The target is a short chain dehydrogenase from Alteromonadaceae.

Target sequence: MMPEKRLEDLHTRQLQRYFAVNSIIPALWLKHLVSLFEPGQDARLMFLSARVGSIEDNRLGGWYGYRASKAALNMLVKTAQVEYARRVPGVKLMCYHPGTVDTELSRPFSGGMPRNRRFSTEQAAQYLLSELQKPRAENQAVFVDWRGDKVCW

Starting minibinder sequence: MKISEIAKEIEKELKKKYEAELLEFDKDEEIIKKLKEVLKEKGVNLSVLYDGDEGKFYLFIYKPKKEN

Here is the predicted structure of the unmutated complex.
Amino acid sequence: MMPEKRLEDLHTRQLQRYFAVNSIIPALWLKHLVSLFEPGQDARLMFLSARVGSIEDNRLGGWYGYRASKAALNMLVKTAQVEYARRVPGVKLMCYHPGTVDTELSRPFSGGMPRNRRFSTEQAAQYLLSELQKPRAENQAVFVDWRGDKVCW
Amino acid sequence: MKISEIAKEIEKELKKKYEAELLEFDKDEEIIKKLKEVLKEKGVNLSVLYDGDEGKFYLFIYKPKKEN
Repeated sequence: MMPEKRLEDLHTRQLQRYFAVNSIIPALWLKHLVSLFEPGQDARLMFLSARVGSIEDNRLGGWYGYRASKAALNMLVKTAQVEYARRVPGVKLMCYHPGTVDTELSRPFSGGMPRNRRFSTEQAAQYLLSELQKPRAENQAVFVDWRGDKVCW
Repeated sequence: MKISEIAKEIEKELKKKYEAELLEFDKDEEIIKKLKEVLKEKGVNLSVLYDGDEGKFYLFIYKPKKEN
């Protein structure tokens, strides 16, 4: 799927695809899973999101379908965690920005300097696993990047 | 970068300390069926990773290694 750089790039089928894979499928999956866990079960459900899906942090624009569908994912995960916290409090939900940002997305909007460096597969795995295994005492969904820094919703 | 390769590296890291398994699924029905099976076993840690860009689910199943 090609990123939308301007309004003329918006097309119904591509928008539908973004929302299907990034929003609808995970929402239905959360529905099917909630009844499978026993109240004492401990588990982590991580959804790959993106910094570009942050509503508060959106200064650059563009990428309409991707941004919107990731923002919808963030909302669905955050909303679902409220219900999960009541029904299966040991199951923690999170949205994760992996930090291996597409250089083409970062480069045009960063004034010509890359804001992100590429990670080796081993480094990316260690960062993700570290956040996946981090103790979670709170019953609120988190949106974090590879450094463990919170990303604005 | 491919999330499938990252997931395999995560399994490798987990196997350093745990009895660990990585399963990949294209459809939520399949991971749900597997989860029903796995949740019958006590003492198992579960982590699920969903990648919408590839439309894939990754299930990590791991427990501490037994000490002799």

Every structure and outcome here is computed, and none rests on a measured affinity.

After the binder replacements Ile10Leu/Glu13Arg/Asp51Asn, does the candidate attach better than the incumbent, the best design so far? No, it is predicted to attach less well, so the starting design stays. In the binder's first helix, Leu10 meets the target's Ala125, Leu128 and Leu129 just as isoleucine did. Glu13 only grazed the target's Gln126 and Leu129, whereas Arg13 lies against both and hydrogen-bonds to the backbone of Glu122. Asn51, on the second strand, keeps the contact with the target's Leu48. These contacts do not explain the decline.

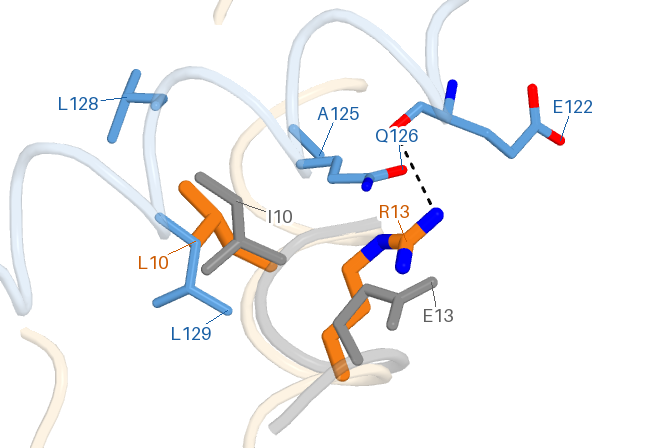
Ile10Leu and Glu13Arg, with old side chains in gray, new ones in orange, and target residues including Glu122, Ala125 and Leu129 in blue. In every panel, a dashed line is a polar contact in that particular model; the text counts only contacts that most of the models share.

What verdict would you give Glu9Lys/Asp28Glu/Ile32Leu for binding the target? Unfavourable; predicted binding goes down. Lys9 turns a like-charge pairing with the target's Glu122 into a salt bridge and hydrogen-bonds to Thr121, but leaves Ala125. In the binder's second helix, Glu28 adds a hydrogen bond to the target's His32, and Leu32 reaches Trp29. Elsewhere, the binder's Val48 loses the target's Trp29 and its Asp53 loses Tyr66, which may outweigh the attractive new polar contacts.

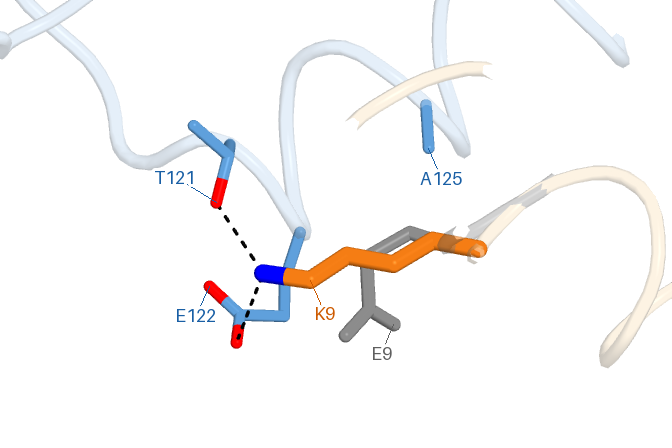
Glu9Lys beside the target's Thr121, Glu122 and Ala125.

If Ile6Leu/Asp51Val is introduced, does binding go down? Yes, it is predicted to drop. Leu6 rests on the target's Ala124 and Ala125 as Ile6 did, and Val51 still touches the target's Leu48. The binder's Val48 again slips off the target's Trp29, and its Glu13 comes near the like-charged Glu122. Small shifts in seating may be responsible, but neither replacement can be singled out.

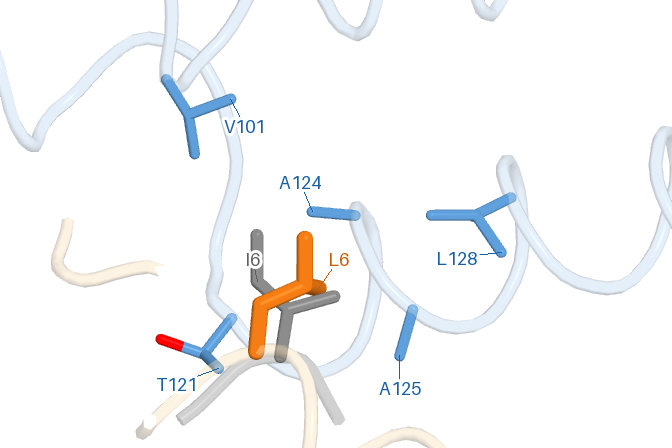
Ile6Leu with the target's Ala124, Ala125 and Leu128.

How does Glu9Ile/Ile10Met/Asp53Thr alter the way the binder recognises the target? Predicted recognition worsens. Ile9 removes the charge repulsion with the target's Glu122, and Met10 keeps isoleucine's partners. In the loop after the binder's second strand, however, Asp53 made a hydrogen bond to the target's Tyr66 and a salt bridge with Lys70. Short, uncharged Thr53 makes neither and merely brushes Glu104, a plausible source of the loss.

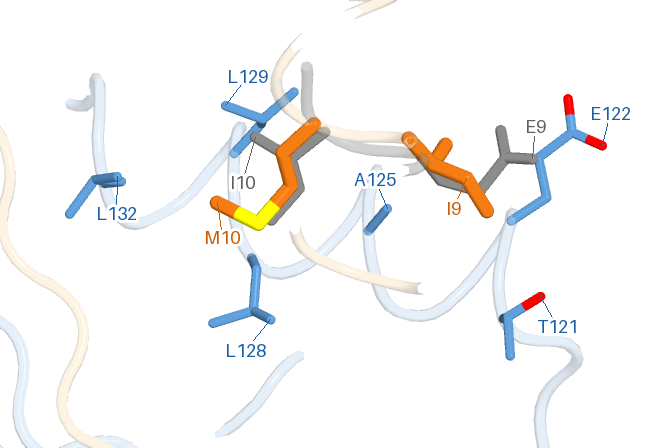
Ile10Met and Glu9Ile facing the target's Glu122, Ala125, Leu128 and Leu129.

Compared with the incumbent, has the Asp51Asn/Phe57Lys version improved its binding? No, predicted binding has declined sharply. Asn51 stays against the target's Leu48. Phe57, on the binder's third strand, covered the target's Ile25 and Trp29, while Lys57 touches only Trp29. A flexible, charged chain is probably a poor substitute for an aromatic ring on this nonpolar patch, though the two replacements are not tested apart.

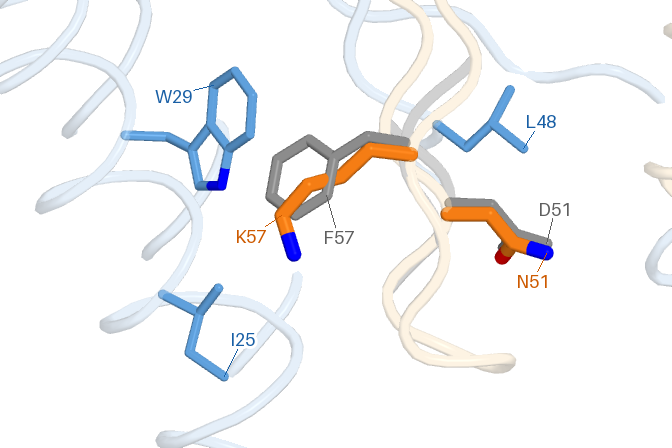
Phe57Lys and Asp51Asn with the target's Ile25, Trp29 and Leu48.

Does the Ile3Lys/Ile32Lys/Phe57Tyr variant hold on to the target more tightly? Seemingly not; its modelled grip loosens. Lys3 still reaches the target's Leu48, but Lys32 keeps only His32 and gives up Leu36. Tyr57 retains the target's Trp29 without Ile25, and the binder's Asp28 also leaves Trp29. Each replacement adds polarity beside a nonpolar surface, which may be the shared problem.

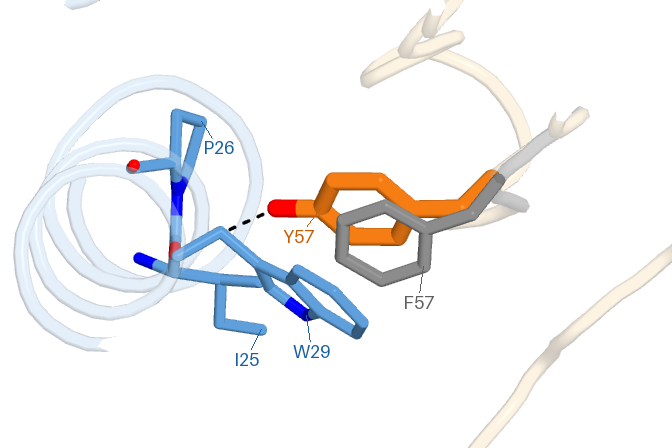
Phe57Tyr near the target's Ile25, Pro26 and Trp29.

Does the binder attach better after Glu5Ser/Phe57Met? No, it is predicted to attach far less well, and it sits in a different pose. Glu5, in the first helix, hardly reached the target's Thr121, and Ser5 has no stable partner. Met57 ends up on the target's Leu129 and Leu132, away from Ile25 and Trp29. Methionine is nonpolar too, so the shape of the phenylalanine ring may help to fix the binder's placement.

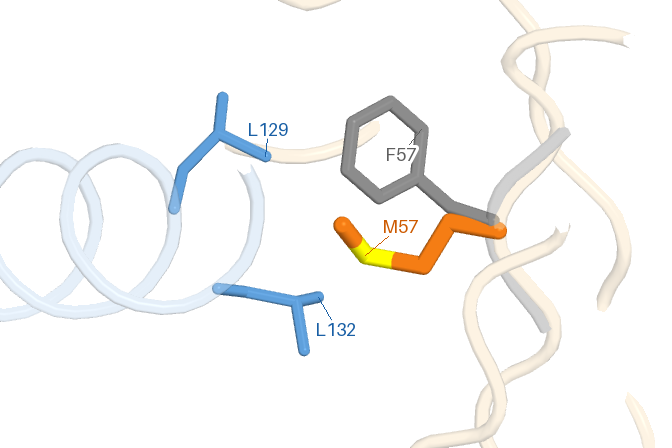
Phe57Met with the target's Leu129 and Leu132, the old binder laid onto the new pose.

What is the verdict on Met1Gly/Ile10Val/Glu13Leu? Favourable; predicted binding goes up, and this candidate becomes the incumbent. Gly1 gives up methionine's contact with the target's Thr100, and the smaller Val10 keeps Ala125 and Leu129 while releasing Leu128. Where Glu13 barely reached the target, Leu13 settles against Ala125, Gln126 and Leu129. A neutral, nonpolar side chain probably suits this helical face better than glutamate or arginine, although the credit belongs to the replacements as a set.

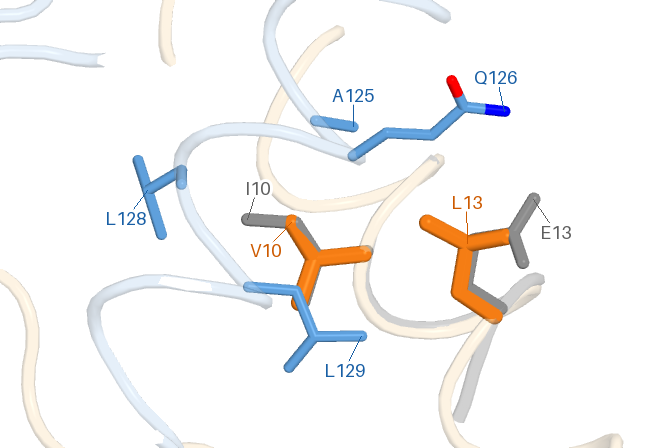
Ile10Val and Glu13Leu against the target's Ala125, Gln126, Leu128 and Leu129.

Does introducing Lys2Met/Leu14Val lower binding? Yes, the prediction is a drop. Near the start of the binder's first helix, Met2 leans on the target's Val101, which Lys2 only skimmed. Val14 still touches the target's Leu129, so the contacts offer no clear cause. Valine is shorter and less suited to a helix than leucine, which might contribute.

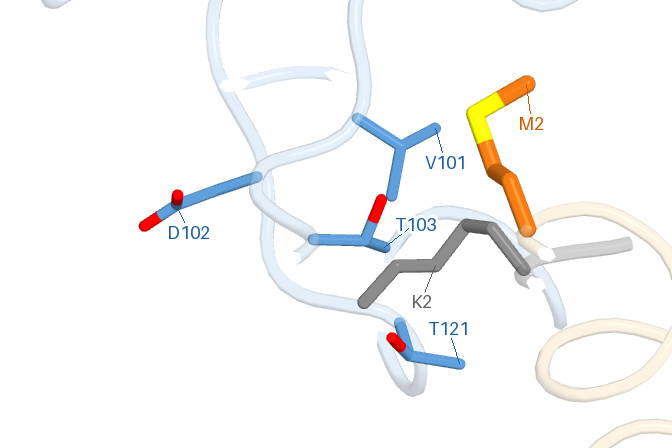
Lys2Met near the target's Val101, Asp102 and Thr103.

How does Leu46Met/Val48Leu affect recognition of the target? Predicted recognition is essentially unchanged, and the incumbent stays. Both positions lie on the binder's second strand, which pairs with a target strand through backbone hydrogen bonds to Arg44 and Met46, and those bonds survive. The binder's Met46 gains the target's Phe37, while its Leu48 keeps Leu45 but loses Trp29. Modest nonpolar exchanges appear tolerable here while the pairing holds.

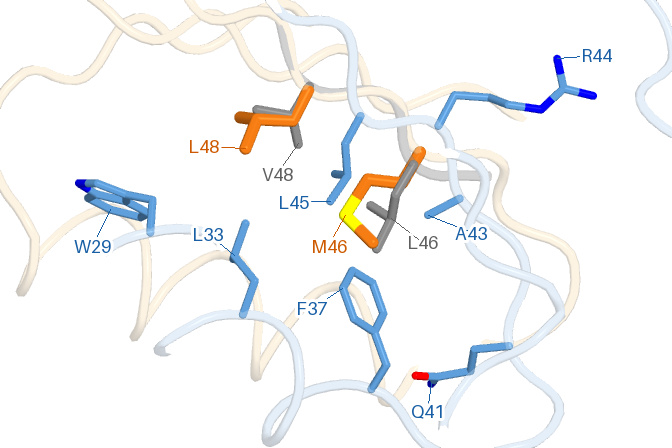
Val48Leu and Leu46Met with the target's Trp29, Phe37, Arg44 and Leu45.

Set beside the incumbent, does the Val48Leu/Leu49Arg/Tyr50Asn version bind better? No, predicted binding has fallen steeply, and the binder cannot be placed reliably on the target. In the incumbent, Leu49 nestles among the target's Met46, Leu48 and Leu128. Tyr50 covers the target's Ile25, Pro26 and Phe47, hydrogen-bonds to the backbone of Val21 and continues the strand pairing. Since Val48Leu was tolerated earlier, the likelier causes are arginine's charge in a nonpolar site and the loss of the tyrosine ring.

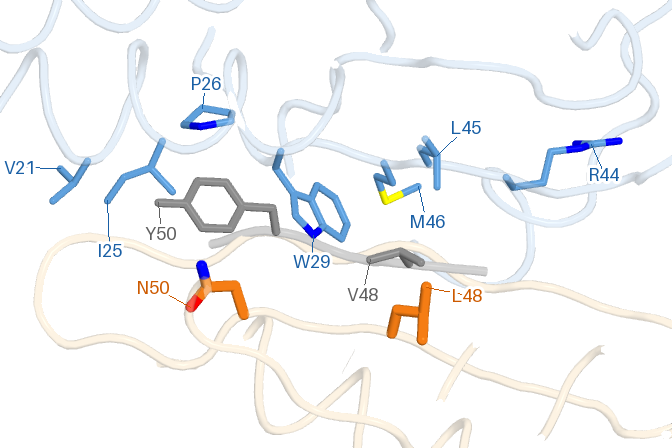
Tyr50Asn and Val48Leu with the target's Val21, Ile25, Trp29 and Met46, the variant laid onto the earlier design's pose.

Is the target held more tightly by the Glu5Leu/Ser47Pro/Gly52Ala variant? Seemingly not; the modelled grip loosens greatly. Leu5 and the loop residue Ala52 make fuller contact with the target's Thr121 and Val21 respectively, and Pro47 meets Leu132 as serine did. Yet the binder's Leu46 loses its backbone bonding to the target's Arg44, and Tyr50 its bonding to Met46 and Leu48. Proline lacks a backbone NH and fits strands poorly, so it probably disrupts the pairing.

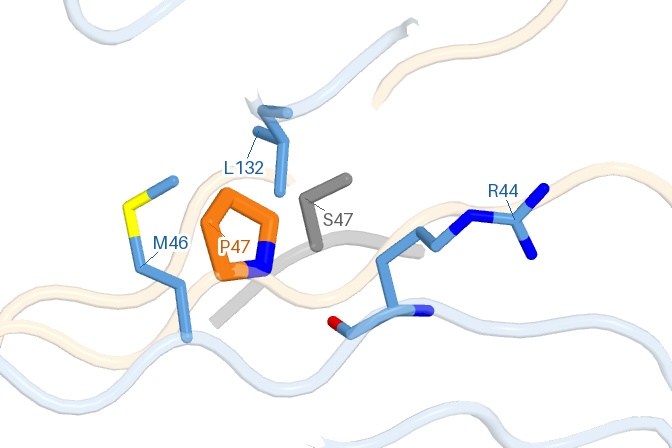
Ser47Pro beside the target's Arg44, Met46 and Leu132.

Following Val44Ile/Leu49Ile, does the binder attach better than before? Yes, it is predicted to attach better, and both replacements pass into the new incumbent. Ile44, in a loop, only grazes the target's Gln41, as valine did. Ile49 has the same target partners as leucine: Met46, Leu48 and Leu128. The contacts do not account for the gain, but isoleucine's branching next to the backbone favours strands and may steady this one.

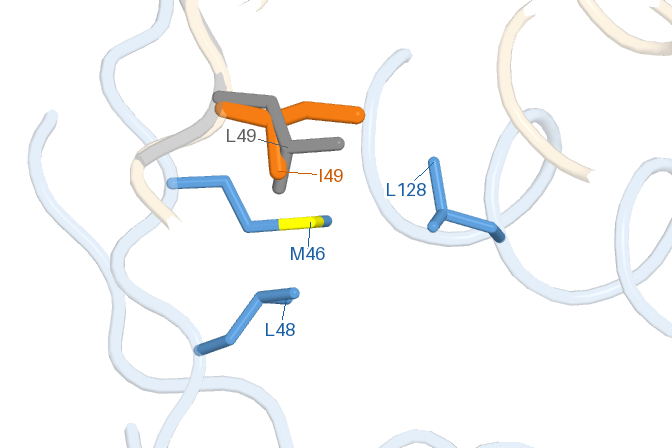
Leu49Ile among the target's Met46, Leu48 and Leu128.

What verdict does Ile6Met/Ile31Leu/Val48Phe earn? Unfavourable; computed binding goes down. Met6 adds the target's Leu128 to Ala124 and Ala125, and Leu31, in the second helix, stays on Trp29. Phe48 preserves the backbone bonds and reaches the target's Leu33 and Phe37 in place of Trp29, while the binder's Val10 loses Leu129. The bulkier side chains may touch more of the target at the expense of overall fit.

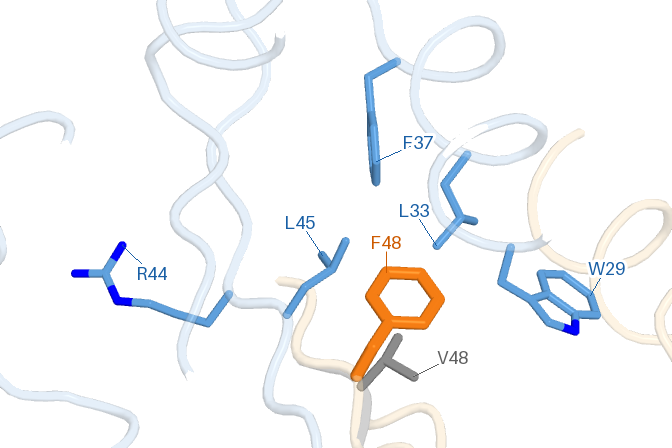
Val48Phe with the target's Trp29, Leu33, Phe37 and Leu45.

With Lys2Asp/Ile6Val/Ile49Leu introduced, does binding go down? Yes, it is expected to drop. Lys2 was only just touching the target's Gly99, and Asp2 finds no lasting contact. Val6 keeps the target's Ala124 and Ala125 and adds Thr121. Leu49, restored, now misses the target's Leu128, and the binder's Asp28 leaves Trp29. This is consistent with a preference for isoleucine at 49, without isolating it.

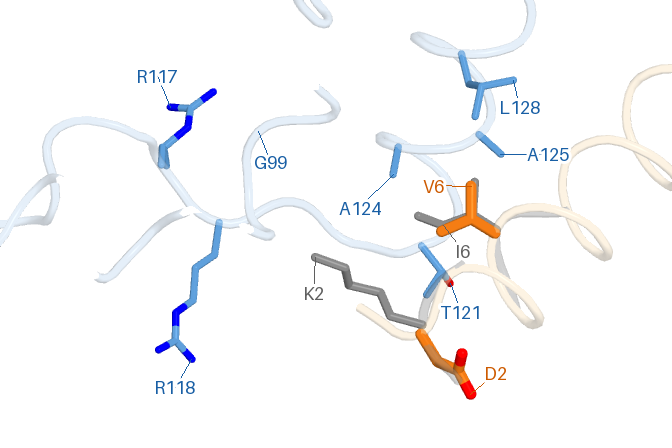
Ile6Val and Lys2Asp with the target's Gly99, Thr121, Ala124 and Ala125.

What does Leu35Ile/Asp51Glu do to recognition? Predicted recognition stays about the same, so neither replacement is kept. Ile35, in the binder's second helix, takes over leucine's contact with the target's Leu33, and Glu51 takes over aspartate's with Leu48. Each preserves both chemical character and partner, which probably explains the flat result.

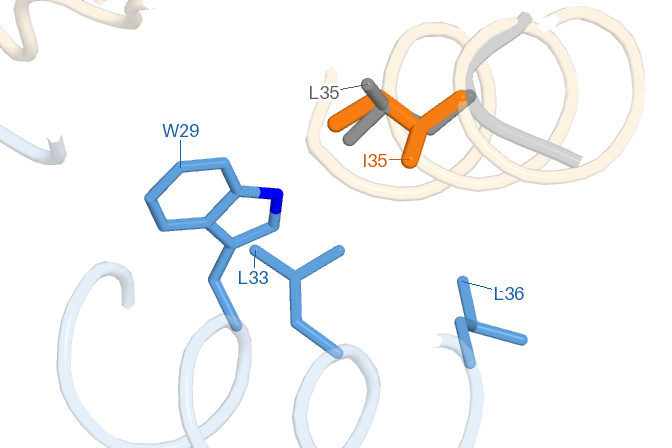
Leu35Ile near the target's Trp29, Leu33 and Leu36.

Does the Leu14Tyr/Gly52Asp version improve on the incumbent's binding? No, predicted binding has declined markedly. Tyr14 remains on the target's Leu129, and Asp52 forms a salt bridge with Lys70 where glycine only brushed Val21 and Asn22. Meanwhile the binder's Val10, Val48 and Tyr50 lose the target's Leu129, Trp29 and Phe47 respectively. The larger ring may crowd the helix contact, or the loop may need glycine's flexibility, which would also fit the poor showing of the candidate carrying Ala52.

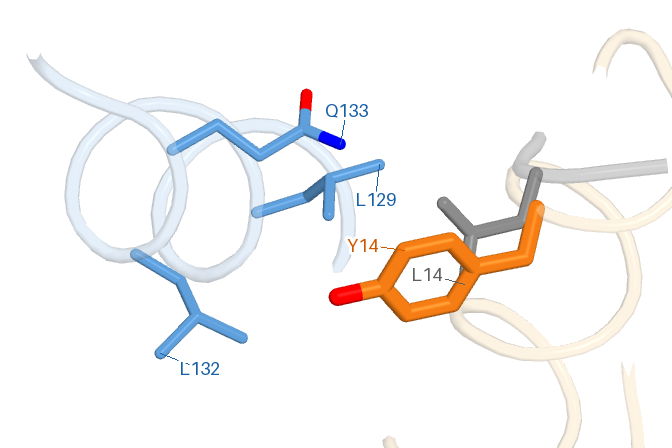
Leu14Tyr by the target's Leu129, Leu132 and Gln133.

Does the Ile6Lys/Tyr18Ile variant grip the target more tightly? Seemingly not; its predicted grip is far looser, and no dependable bound arrangement emerges. Ile6 sat against the target's Ala124 and Ala125, which offer a lysine no charged partner. Tyr18, on the binder's first strand, scarcely touched the target's Gln133, though replacing it could disturb the binder's own fold.

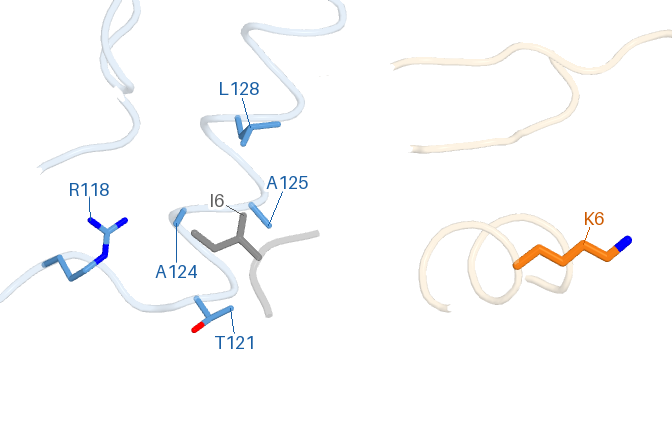
Ile6Lys with the target's Thr121, Ala124, Ala125 and Leu128, the variant laid onto the earlier design's pose.

The best design overall carries Met1Gly/Ile10Val/Glu13Leu/Val44Ile/Leu49Ile. It is predicted to bind far better than the starting design, and its interface is modelled with confidence.

Its sequence: GKISEIAKEVEKLLKKKYEAELLEFDKDEEIIKKLKEVLKEKGINLSVIYDGDEGKFYLFIYKPKKEN

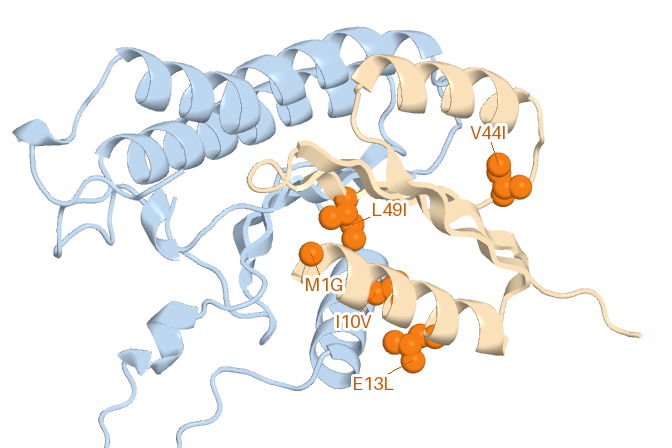
The whole final complex, with the target in pale blue, the binder in pale orange and the side chains that differ from the start as orange spheres.

The predictions favour a binder whose residues 46 to 50 form a regular strand, paired with the backbone of the target's Arg44, Met46 and Leu48. That strand does best with a moderate nonpolar side chain at 48, isoleucine at 49 and tyrosine at 50. The following loop favours glycine at 52, and aspartate at 53 to meet the target's Tyr66 and Lys70.

On one flank, the target's helical face from Ala124 to Leu129 is best served by the binder's aliphatic Ile6, Val10, Leu13 and Leu14. On the other, the target's Trp29, His32, Leu33 and Leu36 take nonpolar side chains from the binder's second helix, with Phe57 also against Trp29. Every candidate that replaces Ile6 or Phe57 fares worse, although always alongside other replacements.

The predictions argue against proline in the pairing strand, positive charges at nonpolar binder positions 6, 32, 49 and 57, and aromatic bulk at 14 or 48. They also give no advantage to new salt bridges that come at the cost of existing contacts.